Substitutions in a nanobody against acylphosphatase

The target is an acylphosphatase from Bacteroidota.

Target sequence: MQQTVSIIISGKVQGVFFRQSTKEKALELGLTGKVSNLPDGTVHIVATGSPDALELLSAWCQQGPPKANVFSVTIEKLPLQVFEKFMIDRFK

Starting nanobody, numbered sequentially along the chain: QVQLQESGGGLVQAGGSLRLSCAASGFRFVPLGMGWYRQAPGKEREFVAWIRLFGRAKYADSVKGRFTISRDNAKNTVYLQMNSLKPEDTAVYYCARSGLSRLWTPAYWGQGTQVTVSS

The predicted pose of the binder on its target:
């Protein structure tokens, strides 16, 4: 059973290794998807995998990497999306 | 210090309803799971209901169809709606929650609220 979620993380979350740490955690959990920095200073994750793995990723996001100071984590279920890997999405 | 505070217990006639609430304070996180256990006099504490972060729930067979668990992550609160209560439901009801790494395992417990169902 696969599902997709959107996770938006606010706080001191950019420039603190959040995207790379997310990729490492997602790979550990067997998740696919993407993580990006948004212009409003938040980090955005779209992840697909088992409900258990998605819940564990969501819980991890509340702490983030050591240099992060997470203020809020917003999670929303999305229609199923398929990804071949977990990647850092760098939009210009 | 982290605390779980149950409310909503009391005395009710068989066939009646009660709604339990459990608010958490002192926690800086939303747990993977929250739920309810109960302990009748002379018996071991037993599982009642558990709800996961995204709303999936499990129930003990003895309460399925009568009890409904829900959670409000914004208020860090879990609820137990108890309908069609029976004298066998009489117990102290304990709120429980997990931490961030285990999906089904209680790590924190409340002090309990008495539910008494008269025949």
């Amino acid at each position: 059973m696969q599902q997709t979620v959107s996770i938006i993380i606010s706080g001191k979350v950019q420039g603190v290794f959040f995207r790379q740490s997310t990729k490492e955690k997602a790979l550990e959990l067997g998740l696919t998807g993407k993580v990006s920095n948004l212009p409003d200073g938040t980090v955005h994750i779209v992840a697909t995998g088992s409900p258990d793995a998605l819940e564990l990723l969501s819980a991890w996001c509340q702490q983030g990497p050591p240099k992060a100071n997470v203020f809020s984590v917003t999670i929303e279920k999305l229609p199923l999306q398929v990804f071949e890997k977990f990647m850092i999405d760098r939009f210009k | 210090q982290v605390q779980l505070q149950e409310s909503g217990g009391g005395l009710v006639q068989a066939g009646g309803s009660l709604r339990l609430s459990c608010a958490a304070s002192g926690f800086r996180f939303v747990p993977l799971g929250m739920g309810w256990y109960r302990q009748a006099p002379g018996k071991e504490r037993e599982f009642v209901a558990w709800i996961r972060l995204f709303g999936r729930a499990k129930y003990a067979d003895s309460v399925k169809g009568r009890f409904t668990i829900s959670r409000d992550n914004a208020k860090n609160t879990v609820y137990l709606q108890m309908n069609s209560l029976k004298p066998e439901d009489t117990a102290v009801y304990y709120c429980a929650r997990s931490g961030l790494s285990r999906l089904w395992t209680p790590a924190y417990w409340g002090q309990g609220t008495q539910v008494t169902v008269s025949s």

All structures and binding outcomes here are computational predictions, not assay results.

The first variant puts lysine in place of both Arg52 and Phe54 in the binder's CDR2 loop. Arg52 forms salt bridges with target Asp52 and Glu55, while Phe54 rests against target Val5, Leu54, Glu55 and Ile75. The variant shows far poorer predicted binding, with no reliable bound arrangement. A charge on that largely hydrophobic patch is a plausible cause, though the two substitutions cannot be separated.

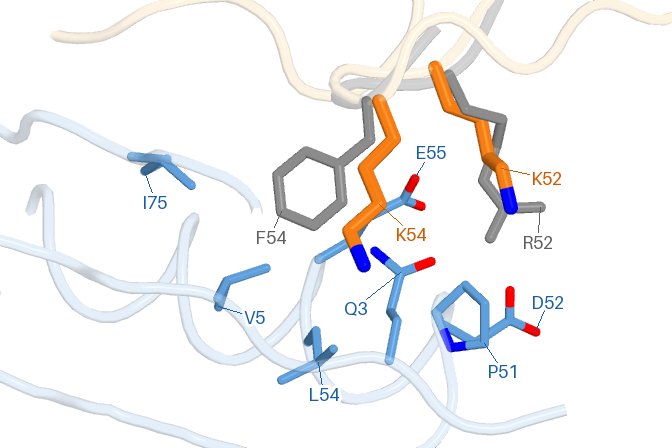
Lysines in place of binder Arg52 and Phe54, overlaid on the earlier pose, with old side chains gray, new ones orange and target residues, including Asp52, Glu55 and Ile75, blue. The close-ups each come from a single predicted structure, whose polar contacts are dashed; a bond that most other predictions lack is treated as absent in the text.

Next comes glutamate in place of binder Phe54 alone, at the same patch. This variant's predicted binding greatly underperforms the running best, still the starting design. Its placement is uncertain, but glutamate would probably lose hydrophobic contact and repel target Glu55.

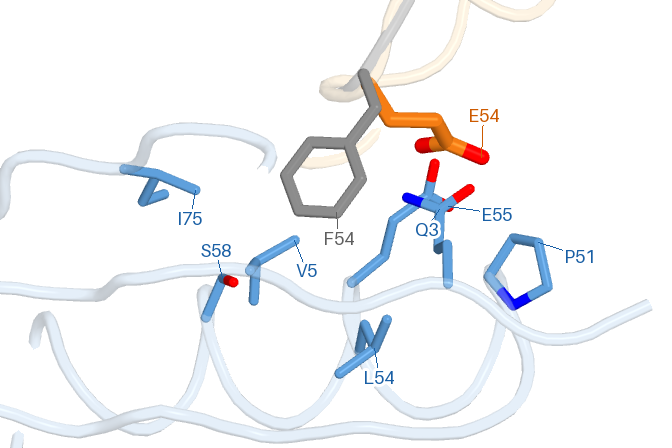
Glutamate in place of binder Phe54, overlaid on the earlier pose near target Val5, Glu55 and Ile75.

Arginine in place of binder Phe54 presents the opposite charge to that patch. This variant is predicted to leave the binder far less able to bind. Again no dependable pose emerges. Since both charges fare badly, the patch seems to prefer a nonpolar partner.

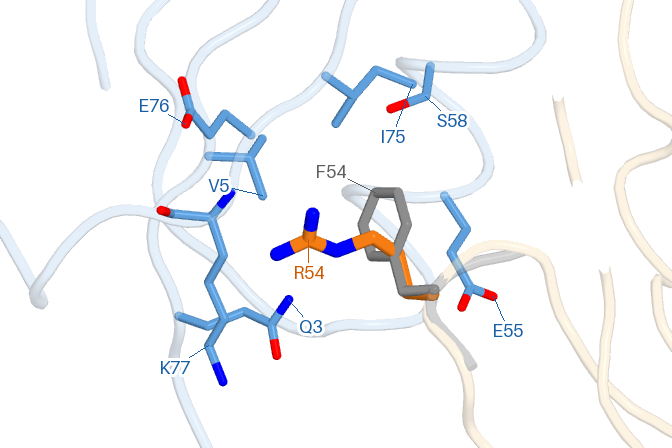
Arginine in place of binder Phe54, overlaid on the earlier pose near target Glu55, Ile75 and Lys77.

Leucine in place of binder Phe54 trades the ring on that patch for a smaller, branched side chain. Against the running best, leucine wins on predicted binding, and it is carried forward. It keeps the ring's partners and the backbone hydrogen bond to target Glu55, adding contact and a backbone hydrogen bond with target Lys77. Binder Leu53 also reaches target Ile75. The smaller group may let the loop settle more closely.

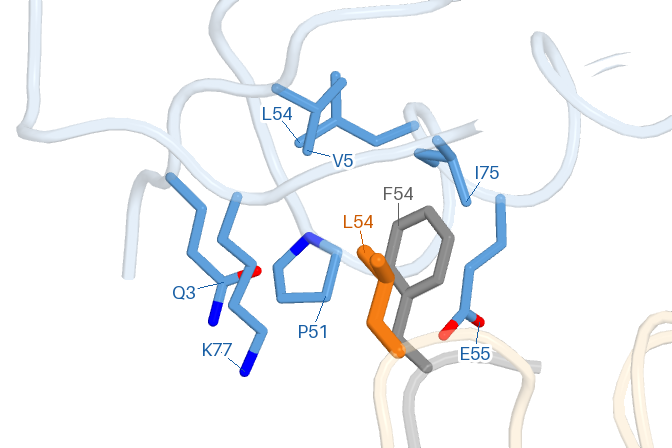
Leucine in place of binder Phe54, among target Val5, Leu54, Glu55, Ile75 and Lys77.

The next variant has glutamate in place of binder Phe29, which lies against target Gln62, and histidine in place of the salt-bridging binder Arg52. Swapped into the running best, the pair severely impairs predicted binding. No trustworthy pose results, so the cost could lie in the lost aromatic contact, a poor fit for histidine, or both.

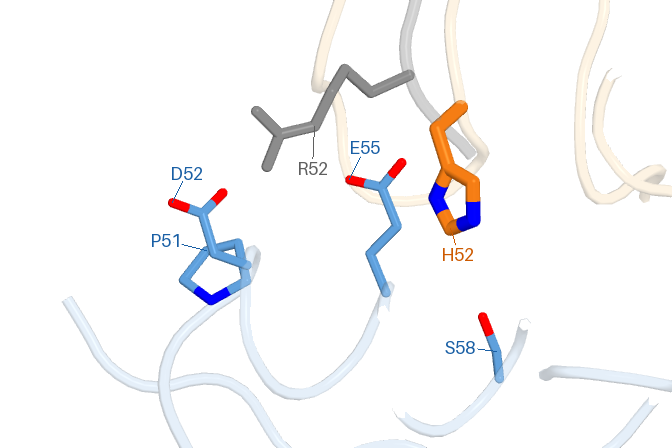
Histidine in place of binder Arg52, near target Asp52 and Glu55.

The binder then takes histidine in place of Arg28 in CDR1 and asparagine in place of Ser101 in CDR3. Arg28 only grazes target Gln62, Asn69 and Phe71, and Ser101 brushes target Leu56. The variant is predicted to perform better than the running best, and both substitutions stay. His28 makes no lasting contact, while Asn101 lightly meets target Leu56 and Ala59. These faint contacts do not explain the gain.

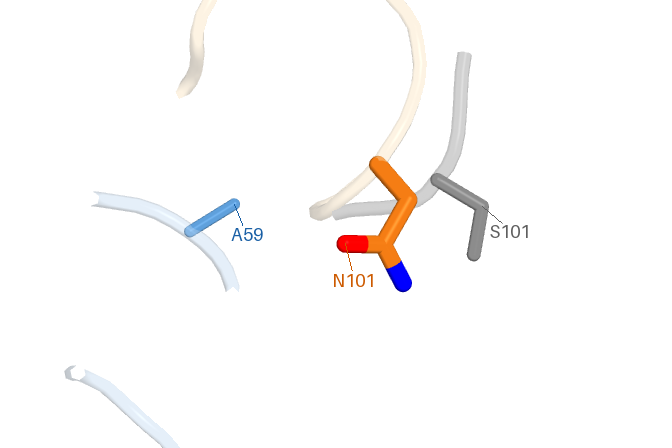
Asparagine in place of binder Ser101, beside target Ala59.

Threonine in place of binder Ala57 comes with isoleucine in place of binder Leu100. Ala57 has no regular partner, whereas Leu100 lies against target Ala59, Gln62 and Gln63. The variant shows better predicted binding and becomes the running best. Thr57 remains unengaged, and Ile100 merely skims target Ala59. Binder Leu32 picks up contact with target Leu56, while binder Leu53 loses a backbone hydrogen bond to target Glu55. This mixed exchange offers no clear reason for the improvement.

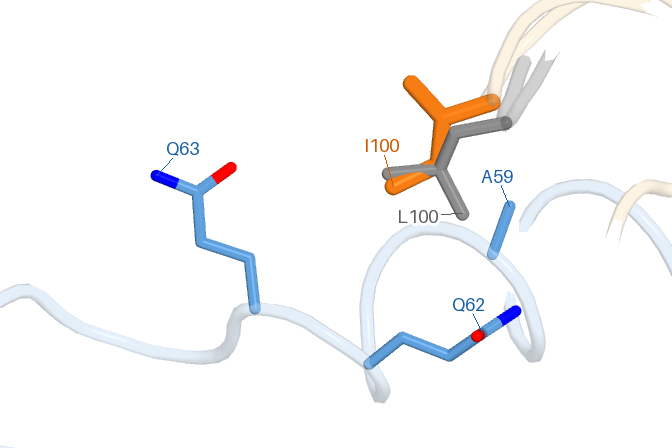
Isoleucine in place of binder Leu100, near target Ala59, Gln62 and Gln63.

Next, isoleucine in place of binder Leu32 accompanies leucine in place of binder Arg52. Leu32 sits on the target helix at Glu55, Leu56 and Ala59, and Arg52 pairs with target Asp52 and Glu55. This variant's modelled binding outperforms the running best, so both are kept. Ile32 retains the same partners, and Leu52 leans on Glu55 without the salt bridges. Binder Phe29 gains contact with target Gln62 and Gln63. Binder Leu53 recovers its hydrogen bond but stops packing against target Glu55 and Ile75, and binder Leu54 leaves target Val5. The salt bridges from position 52 are evidently dispensable here, perhaps because the loops fit the helix better.

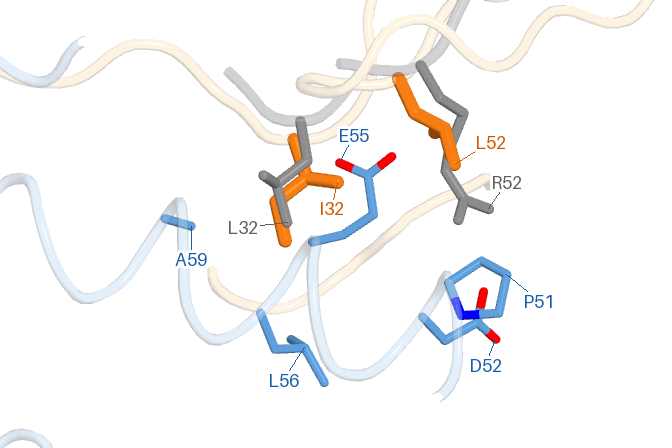
Isoleucine in place of binder Leu32 and leucine in place of Arg52, facing target Asp52, Glu55, Leu56 and Ala59.

Asparagine now goes in place of both binder Leu53 and Arg56. Leu53 covers target Ser58 and Ala59, while Arg56 rests on target Pro51 and forms salt bridges with Asp52 and Glu55. Against the running best, the pair is expected to lose heavily on binding. Asn53 keeps only the backbone hydrogen bond, Asn56 makes glancing contacts, and binder Ile32 leaves target Leu56. Lost packing and lost charge pairing may both contribute.

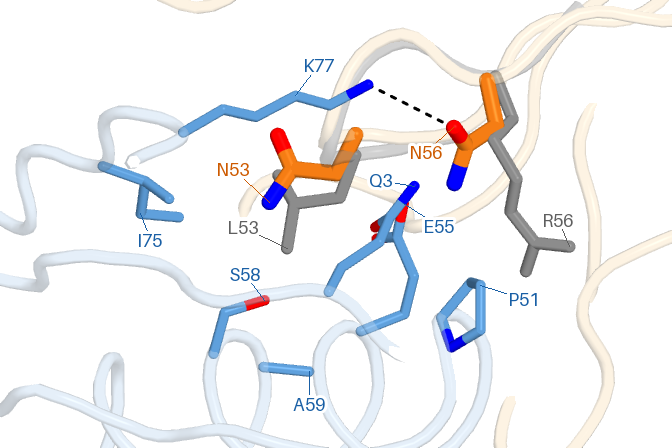
Asparagines in place of binder Leu53 and Arg56, near target Pro51, Glu55, Ser58 and Ala59.

Another variant has glutamine in place of binder Val30, whose backbone hydrogen-bonds to target Gln62, and lysine in place of binder Leu52, which touches target Glu55. It is predicted to leave the binder far less able to bind. Lys52 forms a salt bridge with target Asp52, but Gln30 loses the hydrogen bond and the binder shifts. Despite new contacts elsewhere, its Leu53 and Phe29 give up packing at target Ser58, Ala59 and Gln63. An added salt bridge apparently cannot offset that disturbance.

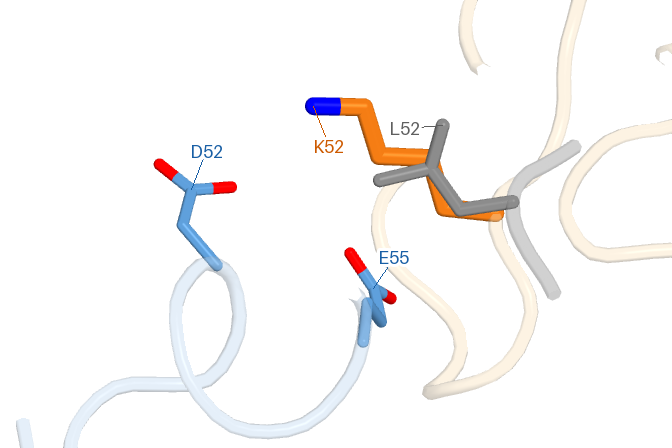
Lysine in place of binder Leu52, beside target Asp52 and Glu55.

Phenylalanine in place of binder Leu53, over target Ser58 and Ala59, is paired with isoleucine in place of binder Gly55, which brushes target Glu55. Swapped into the running best, they sharply impair predicted binding. Phe53 keeps Ser58 but exchanges Ala59 for target Gln62 and Ile75, and Ile55 adds no contact. The contacts leave the large loss unexplained, though the loop may need glycine's backbone freedom.

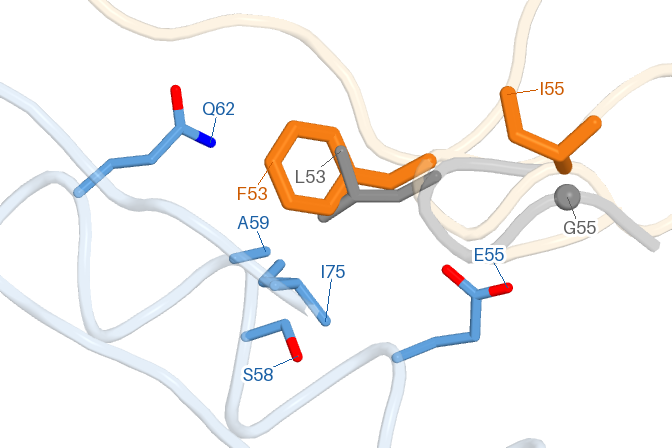
Phenylalanine in place of binder Leu53 and isoleucine in place of Gly55, near target Glu55, Ser58, Gln62 and Ile75.

Valine in place of binder Arg56 alters only the residue spanning target Pro51, Asp52 and Glu55. The variant is predicted to perform far worse than the running best. Valine touches Pro51 and Asp52 but cannot form salt bridges. The binder moves, and its Ile32 slips off target Glu55 and Leu56. This single substitution suggests that arginine's charge and reach anchor the pose.

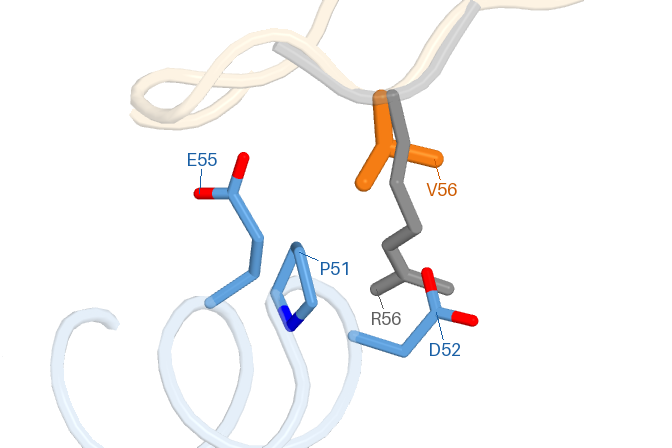
Valine in place of binder Arg56, with the old binder overlaid on the new pose, near target Pro51, Asp52 and Glu55.

In CDR3, the binder receives arginine in place of Asn101, which skims target Leu56, and tyrosine in place of Leu103, which nestles against target Asp52, Glu55 and Leu56. The variant shows much poorer predicted binding. It cannot be placed reliably, and either larger side chain might crowd the helix.

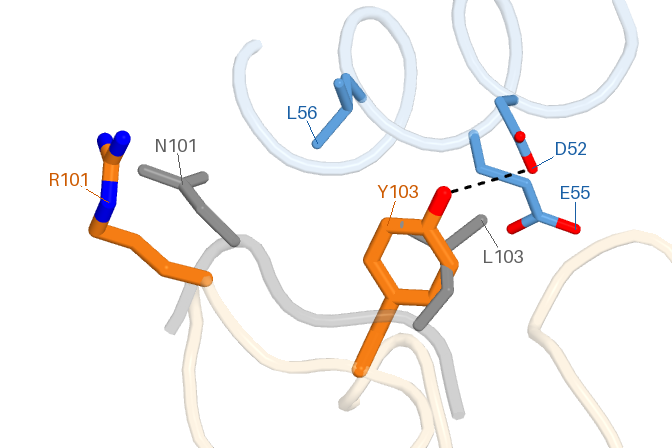
Arginine in place of binder Asn101 and tyrosine in place of Leu103, near target Asp52, Glu55 and Leu56.

Phenylalanine in place of binder Leu54, which meets target Leu54, Glu55 and Ile75, comes with glycine in place of the salt-bridging binder Arg56. This variant's computed binding underperforms the running best. The ring adds contact with target Val5 and Pro51, but the salt bridges vanish and the pose changes. Binder His28 and Phe29 find new partners, while Ile32 again leaves target Glu55 and Leu56. The resemblance to the valine variant points to the missing arginine, though the ring may contribute.

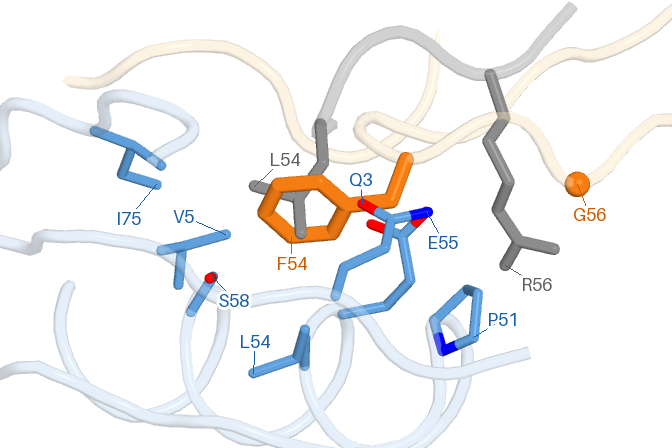
Phenylalanine in place of binder Leu54 and glycine in place of Arg56, near target Val5, Pro51, Glu55 and Ile75.

Tyrosine next goes in place of both binder Ile32 and Leu52. Both touch target Glu55, and Ile32 also meets target Leu56 and Ala59. This variant is predicted to leave the binder much less able to bind. No convincing complex forms, possibly because the rings are too bulky for this space.

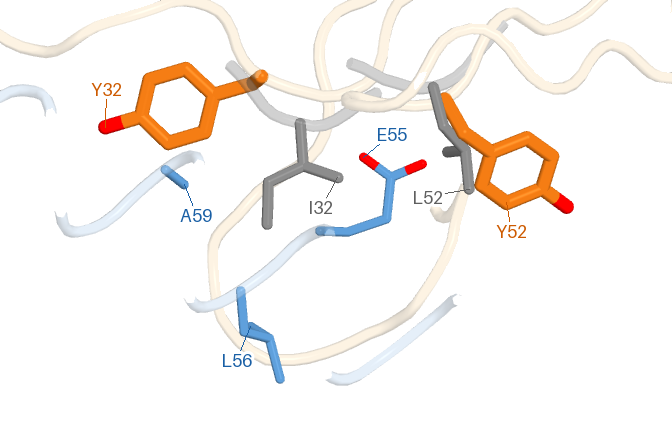
Tyrosines in place of binder Ile32 and Leu52, overlaid on the earlier pose near target Glu55, Leu56 and Ala59.

Threonine in place of binder Leu52, beside target Glu55, accompanies asparagine in place of binder Leu53, over target Ser58 and Ala59. Against the running best, the pair loses badly on predicted binding. Its position is unresolved, but these more polar side chains may cover the helix less well.

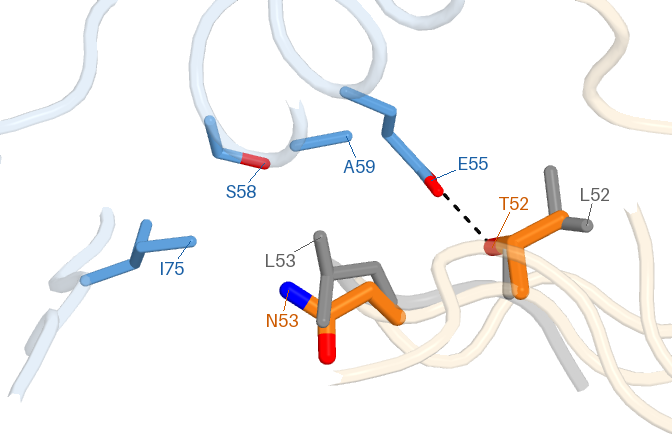
Threonine in place of binder Leu52 and asparagine in place of Leu53, near target Glu55, Ser58 and Ala59.

The best design overall carries His28, Ile32, Leu52, Leu54, Thr57, Ile100 and Asn101. It is predicted to bind far better than the starting nanobody, through a confidently modelled interface.

Final sequence: QVQLQESGGGLVQAGGSLRLSCAASGFHFVPIGMGWYRQAPGKEREFVAWILLLGRTKYADSVKGRFTISRDNAKNTVYLQMNSLKPEDTAVYYCARSGINRLWTPAYWGQGTQVTVSS

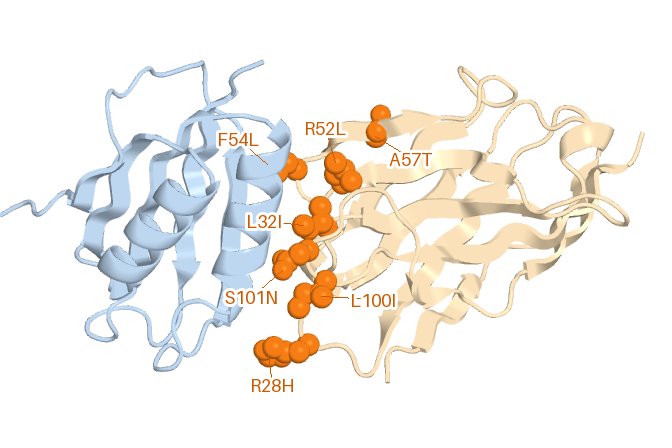
The whole final complex, with the target pale blue, the binder pale orange and side chains that differ from the start as orange spheres.

The predictions favor a binder that covers the target helix around Glu55 with medium-sized aliphatic side chains: isoleucine at binder position 32 and leucines at 52, 53 and 103. Binder position 54 does best with leucine against target Leu54 and Ile75, and position 56 with arginine pairing with target Asp52 and Glu55. These two preferences have the firmest support, since single substitutions isolate them. Binder Phe29, against target Gln62 and Gln63, and the backbone of binder Val30 complete the interface. The predictions disfavor a charge at binder position 54 and the removal of Arg56. More tentatively, from paired substitutions, they argue against aromatic rings at binder positions 32, 52, 53 and 103, asparagine at 53, and replacing Gly55.